# A helical minibinder on the surface of a DinB superfamily protein

A single phenylalanine was the only aromatic residue at this site on the target, a DinB superfamily protein from Bacteroidota. It lay on a helical surface that mixed charged, amide and aliphatic side chains, and the binder facing it was an 86-residue minibinder. All structures and changes in binding described here were computed, and none was measured.

Target sequence: MEDVTFIKQRLAKHVKGGEAFMPVEEMLKFAEFNMLGVRPEHLPYSFYEIFHHIRFTQKDILDYYKDPSYKAPSWPKDYWPDHKAPPSSKEWEVLKDSYFEERAILIQLILNEENELFAPFNQETDHTLFREVLLIIEHTAYHTGQLLLILRELGRYPA

Starting binder sequence: SLEKAYELLTNLALVVEDPAPIEKLADAWFEGIAAGGEKNEAALVAYTIERLEKHLAEVRARPPSGYRNVVIRAVEEVLAFFRSLQ

The two are predicted to dock like this:
Amino acid sequence: MEDVTFIKQRLAKHVKGGEAFMPVEEMLKFAEFNMLGVRPEHLPYSFYEIFHHIRFTQKDILDYYKDPSYKAPSWPKDYWPDHKAPPSSKEWEVLKDSYFEERAILIQLILNEENELFAPFNQETDHTLFREVLLIIEHTAYHTGQLLLILRELGRYPA
Amino acid sequence: SLEKAYELLTNLALVVEDPAPIEKLADAWFEGIAAGGEKNEAALVAYTIERLEKHLAEVRARPPSGYRNVVIRAVEEVLAFFRSLQ
């Protein structure tokens, strides 16, 4: 019992970041609205496109865990935004809020004693909450590396 | 138990936007565990309630958002636990 609780707390901490990758909220401190749609010369995505993709993939995995009837969106088109920049500052603020709300919900799901970490959660696969959380951590870490590169290429991250 | 209080506070710190005040509360409960649970537990419960109520008020003062609402509910659940100890 205490061992599972410890593992869950460790996973939740890695979801927040700061262990081996910079937390998203720290990245956001350097991301001014007017640069969000700029694709650096050597990178195929803008800051907005990568952040949108981080949030969408986390949400996709969260919905897959929570909803037995969930139907995955169309890969790859639906996992990326239609535009390089947010439509408005309001839509940008909503996207950021959605990411943090959904991350907090995920952390609560991990920490909830009733949710089994290692048992399959649906009948079609042997996928576990543990597997899904590892995917989120891995995916977020990979893409926050891209966010940092974008910030550095645009002169937004201090040397 | 002292261990349950510590667990709830450490878990809450993982959910809230500003964990420092919650981590300080968890530290106080950990010190109570280390002291063998003989300290004034009723006073620690009352202190924890006061601090959680303060934190809740601060979160409620922020602009409405989905994230704010998740944090509010998390603090309220932990607050209910400590109120049940009085």

The binder began with two contact regions. On its helix 1, T10 and N11 hydrogen bonded to target Q9, L14 lay against target Q9, K13 and L111, and V15 met target Q108. Binder K4 and E7 were both near target E113. In the second region, binder S65 and the backbone at the start of helix 4 hydrogen bonded to target D97, while binder Y67 rested on target F100, E101 and A104, and binder V70 on target I105.

Substitutions always refer to the binder. Each mutant was built on, and compared with, the best design up to that point, called the reference.

## Helix 1 and positions outside the interface

T10V+K39R left the modelled interaction about as strong as before. Valine resembles threonine in shape but lacks the hydroxyl, so the hydrogen bond to target Q9 became a nonpolar contact. Binder L14 also reached target A12, while position 39, in a loop, made no lasting contact as lysine or arginine. The hydroxyl at position 10 appeared dispensable, and the starting design remained the reference.

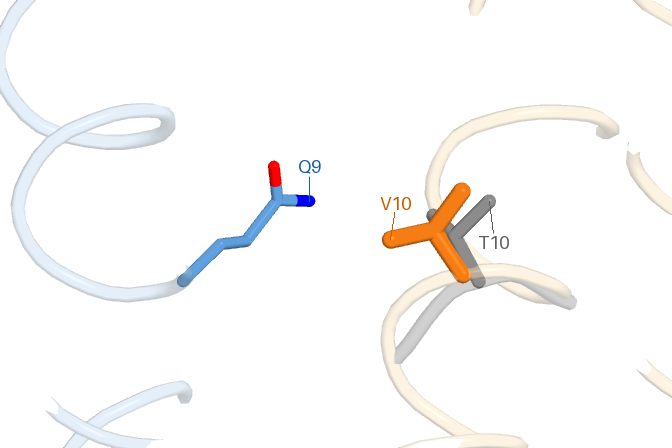
T10V beside target Q9, with the old side chain in gray, the new one in orange and the target in blue. Dashes in these pictures mark polar contacts in a single prediction; some don't hold up in repeat predictions, and the text doesn't count them.

L14A+V45I+Y67R was expected to be a much weaker binder. The mutant could not be placed reliably on the target, so only the old contacts offered clues. Alanine removed most of the leucine that had covered target Q9, K13 and L111, and arginine replaced the ring on target F100 with a flexible, charged chain. V45, on helix 3, had been outside the interface. Losing nonpolar surface in both regions was a plausible cause, though the shares could not be separated.

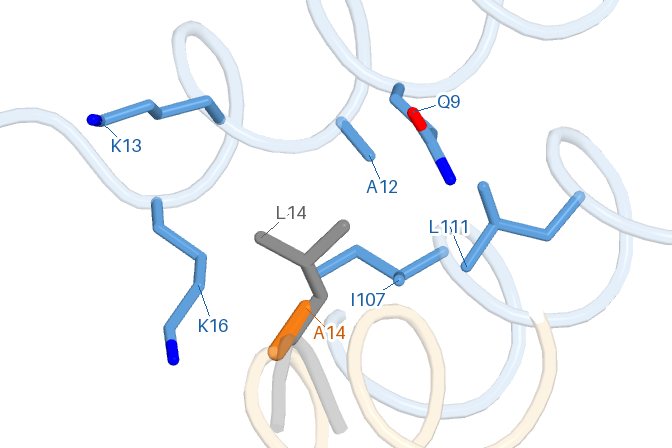
L14A among target Q9, A12, K13, K16, I107 and L111.

With L8A+T10V, the modelled interaction got stronger, and this mutant became the reference. V10 only grazed target Q9, and binder L14 again extended to target A12. Position 8 had no stable contact before or after. Because T10V had brought no gain alongside K39R, the smaller residue at position 8 may have helped, perhaps by changing how helix 1 settled against the rest of the binder. L8A was not tested alone, however.

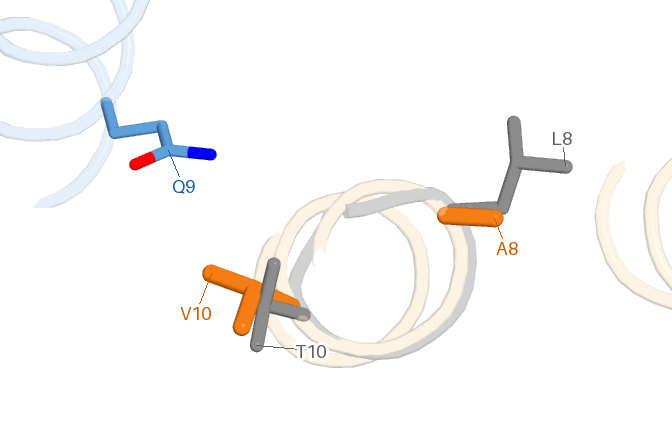
T10V and L8A, shown with target Q9.

K54E made no appreciable difference to predicted binding and was not kept. This helix 3 position held no contact with the target in either form, which fitted its indifference to a charge reversal.

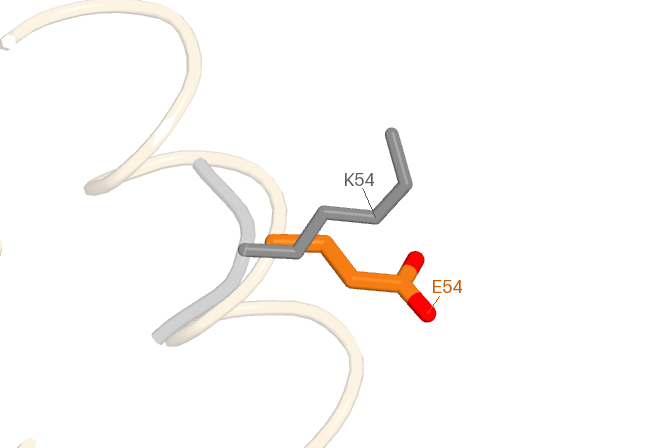
K54E, with no target residue near enough to be drawn.

## Helix 4 and the loop leading into it

For V10Q+G66Y+V70R, the modelled interaction got much weaker, and no dependable complex emerged. Binder G66 had brought its backbone within hydrogen-bonding distance of target D97, an approach that a tyrosine might obstruct. V70 had offered a compact nonpolar partner to target I105, which arginine would replace with length and charge. Either could have disturbed helix 4, and a contribution from glutamine at the edge of target Q9 was also possible.

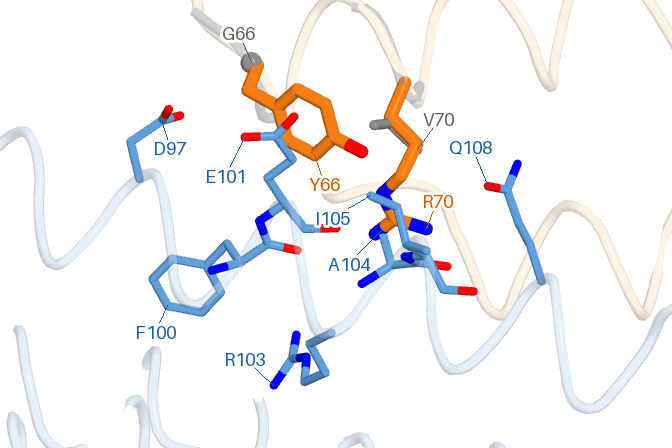
V70R and G66Y facing target D97, F100, E101, A104, I105 and Q108.

N11V+S65H+Y67H was also expected to bind far more weakly, and its position on the target was uncertain. Binder N11 had hydrogen bonded to target Q9 while lying against target L111, and valine could supply only the nonpolar part of that role. Histidine at position 65 was much bulkier than the serine bonded to target D97. At position 67 it kept a ring, but a smaller, more polar one that was probably less suited to target F100 and A104.

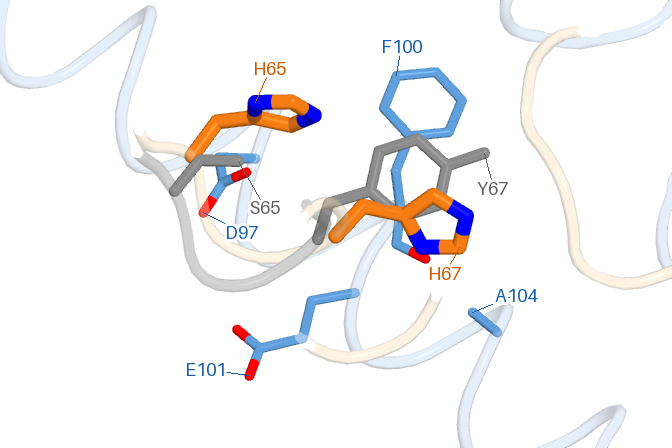
Y67H and S65H near target D97, F100, E101 and A104.

## Along the face of helix 1

L14P on its own gave a weaker modelled interaction. Proline kept the backbone hydrogen bond to target K16 and touched target I107, but gave up the leucine's contacts with target Q9, A12, K13 and L111. Neighbouring binder A13 also lost its backbone bond to target K16. Proline has little reach and no amide hydrogen to continue a helix, so both reduced coverage and a distorted end to helix 1 were likely contributors.

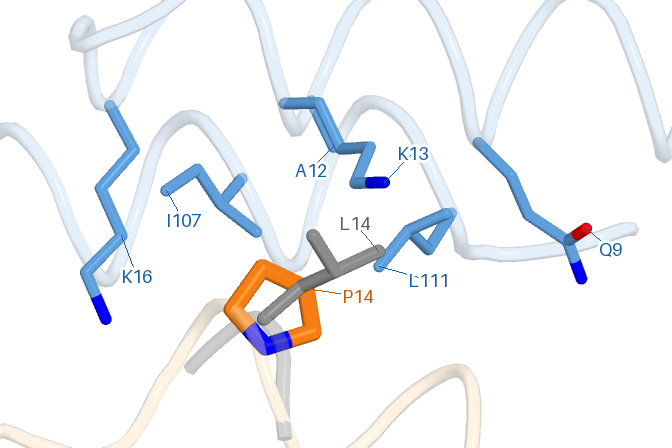
L14P with target Q9, A12, K13, K16, I107 and L111.

E7Y+V70D was expected to be a far weaker binder, with no trustworthy binding geometry. Binder E7 had been resting against target T5, and tyrosine would need more room there. Aspartate at position 70 put a negative charge where valine had met target I105, not far from target E101. Burying a carboxylate against a nonpolar side chain is costly, which made V70D a reasonable suspect, although the pair did not isolate it.

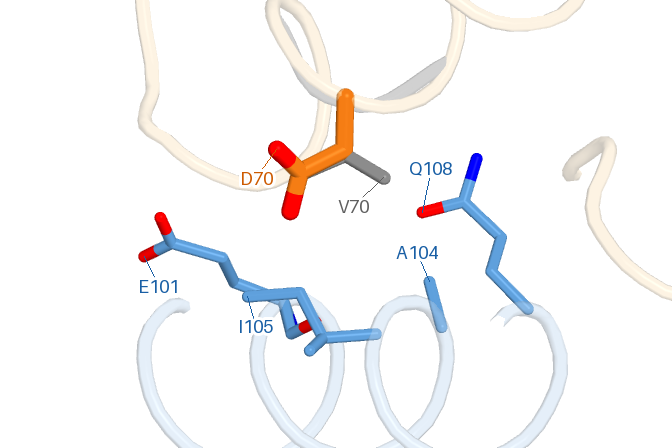
V70D opposite target E101, A104, I105 and Q108.

Combining E7R+N11W+A74N made the modelled interaction much weaker and left the binder's placement unresolved. Tryptophan was far larger than the asparagine that had fitted between target Q9 and L111, and it could not reproduce that amide's hydrogen bonding. Arginine lengthened the side chain next to target T5, and asparagine enlarged an alanine that had just brushed target Q108. Crowding at any of these positions could have been responsible.

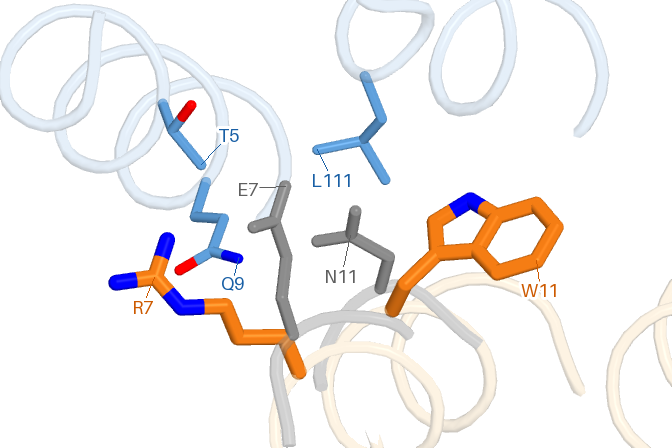
N11W and E7R beside target T5, Q9 and L111.

E7N was expected to be a stronger binder and became the new reference. The glutamate's contact with target T5 gave way to a hydrogen bond from asparagine to target Q9, which now had amide partners at binder positions 7 and 11, one helical turn apart. The gain belonged to this substitution, and the new bond was its likeliest explanation. Removing a negative charge that had begun near target E113 may also have helped.

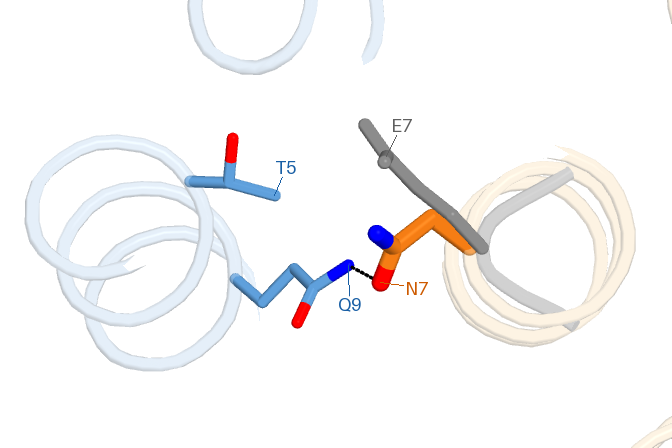
E7N next to target T5 and Q9.

## The contact edges and the supporting helices

The modelled interaction got far weaker with E3K+V16T+Y67K, for which no convincing complex was found. Binder E3 had been close to target E2, so lysine there might have relieved repulsion. Binder V16 had bonded to target K16 through its backbone, which threonine could in principle still do. Y67K was the most obvious chemical loss, since lysine could not offer a flat ring to target F100, even with acidic target residues nearby. That reading remained an inference.

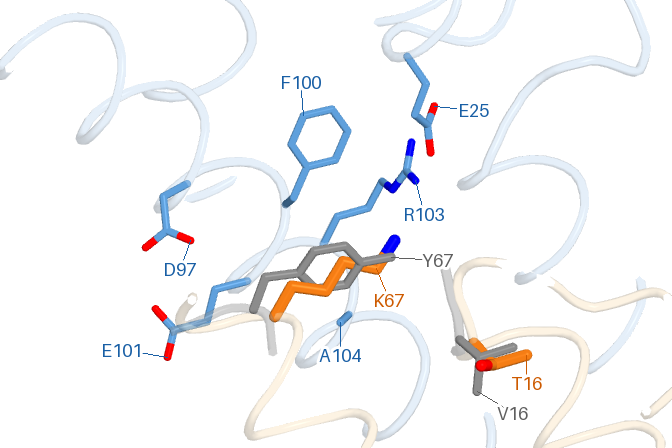
Y67K and V16T, with target E25, D97, F100, E101, R103 and A104.

N7R+A74D produced a large drop in predicted binding, and the mutant had no well-defined position on the target. Arginine replaced the short amide that had bonded to target Q9 and was probably too long to do so in the same way. Aspartate added size and charge where alanine had lightly touched target Q108. Positions 7 and 74 had again changed together, so their effects stayed entangled.

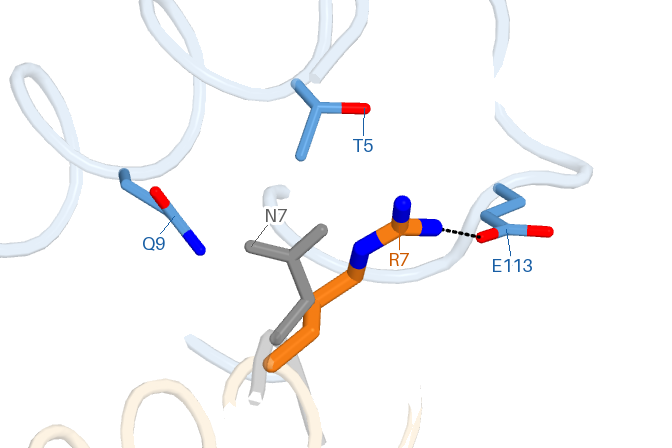
N7R near target T5, Q9 and E113.

A13S+L14H+V15L was expected to be a weaker binder. Serine at position 13 preserved the backbone bond to target K16, and leucine at position 15 spread from target Q108 onto A104 and I107. Histidine at position 14, however, kept only target A12 and K13, losing Q9, L111 and the backbone bond to K16. The wider reach at position 15 did not rescue the mutant, and the polar ring at position 14 seemed the most likely liability.

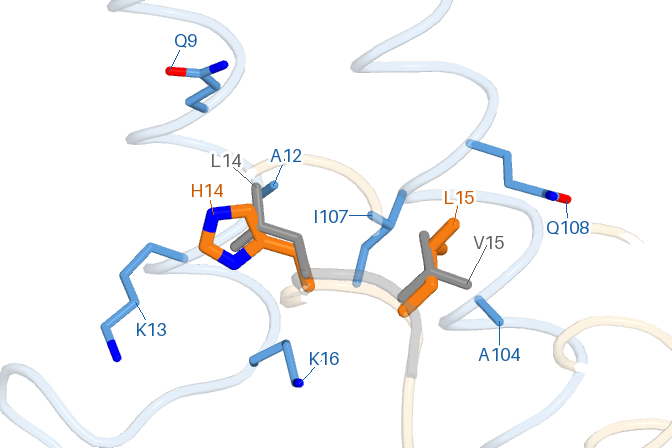
L14H and V15L among target Q9, A12, K13, K16, A104, I107 and Q108.

G32E+R51E+V78S strengthened the modelled interaction, and all three substitutions were carried into the reference. They lay on binder helices 2, 3 and 4, respectively, and none engaged the target before or after, so the contacts did not explain the gain. Glutamate generally suits a helix better than glycine, and the binder also became more negative. An effect on the fold or on overall charge was conceivable, but no single substitution could be credited.

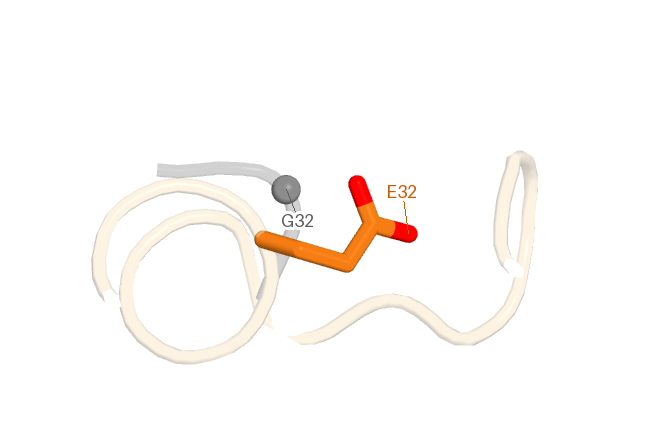
G32E, with no target residue close enough to appear.

## Binder side chains around target D97, F100 and L111

Predicted binding was essentially unchanged by S65N, and serine was retained. Asparagine only skimmed target D97, and the backbone bonds from binder G66 and Y67 to that aspartate disappeared as well. This hydrogen-bond network therefore seemed less important than its appearance had suggested, at least while the rest of the interface stayed in place.

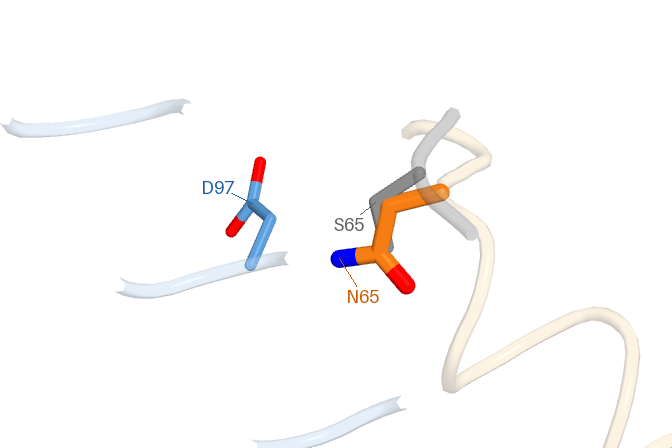
S65N beside target D97.

E3K+N11L+Y67L was expected to be a much weaker binder and yielded no reliable arrangement of the two proteins. Binder E3 had made only marginal contact with target E2. Leucine at position 11 could not hydrogen bond to target Q9, and at position 67 it lacked the broad ring that had spanned target F100, E101 and A104. Hydrophobicity alone apparently did not suffice at one or both positions.

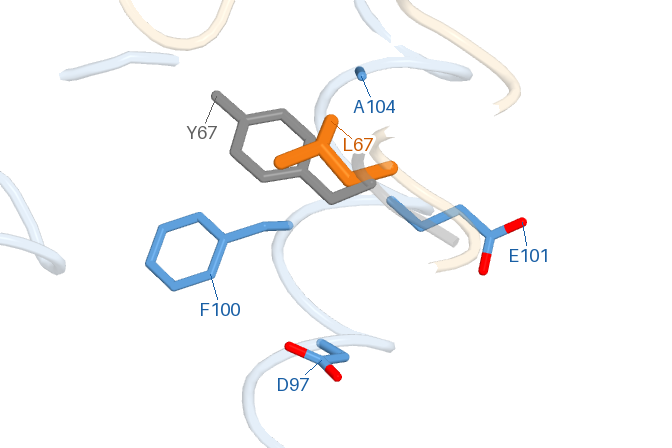
Y67L facing target D97, F100, E101 and A104.

Under N11L+S65N, the modelled interaction got much weaker, again without a credible complex. S65N alone had been tolerated on this same reference, which pointed to N11L, although loosening the hold on target D97 might have compounded the loss. Leucine is close to asparagine in size and should suit target L111. The missing hydrogen bond to target Q9 was therefore the most plausible cause.

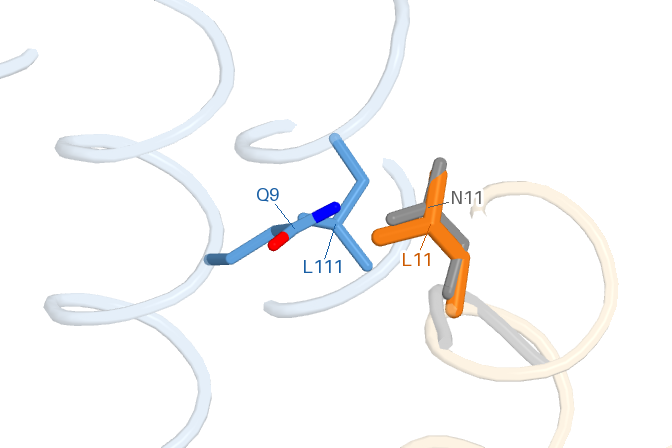
N11L with target Q9 and L111.

L14F was expected to bind about as well as the reference and was not adopted. Phenylalanine matched the leucine's contacts with target Q9, A12, K13 and L111 and kept the backbone bond to target K16. Binder A13 lost its own bond to target K16 with no evident net cost. Set beside the proline and histidine mutants, this suggested that broad nonpolar coverage mattered more at position 14 than exact shape.

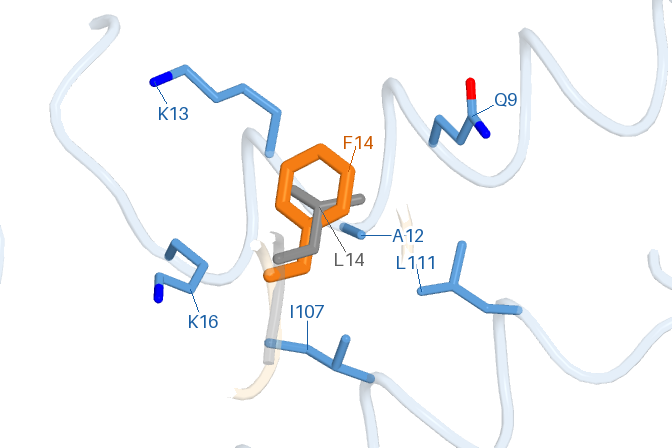
L14F among target Q9, A12, K13, K16, I107 and L111.

## The interface as a whole

The best design carried E7N+L8A+T10V+G32E+R51E+V78S. It was expected to be a much stronger binder than the starting design, and its interface was predicted with confidence.

Best binder sequence: SLEKAYNALVNLALVVEDPAPIEKLADAWFEEIAAGGEKNEAALVAYTIEELEKHLAEVRARPPSGYRNVVIRAVEESLAFFRSLQ

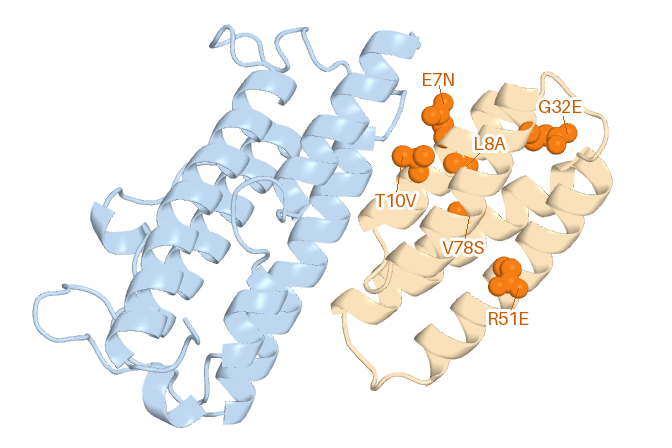
The whole complex, with the target in pale blue, the binder in pale orange and the side chains that differ from the start as orange spheres.

On helix 1, the predictions favored short amides at binder positions 7 and 11, both hydrogen bonding to target Q9, with N11 also against target L111. Valine served at position 10. Position 14 needed a sizeable nonpolar side chain, leucine or phenylalanine, across target Q9, A12, K13 and L111, next to the backbone that held target K16.

On helix 4, they favored keeping tyrosine at position 67 over target F100, E101 and A104, and valine at position 70 against target A104 and I105. Every mutant that replaced either was predicted to be far weaker, though each carried other substitutions too. The hydrogen bonds to target D97 appeared more expendable.

The clearest things to avoid were proline at position 14 and loss of the amide at position 11. With less certainty, the predictions also disfavored alanine or histidine at position 14, bulky residues at positions 7 and 66, charge at positions 67 and 70, and larger polar residues at position 74.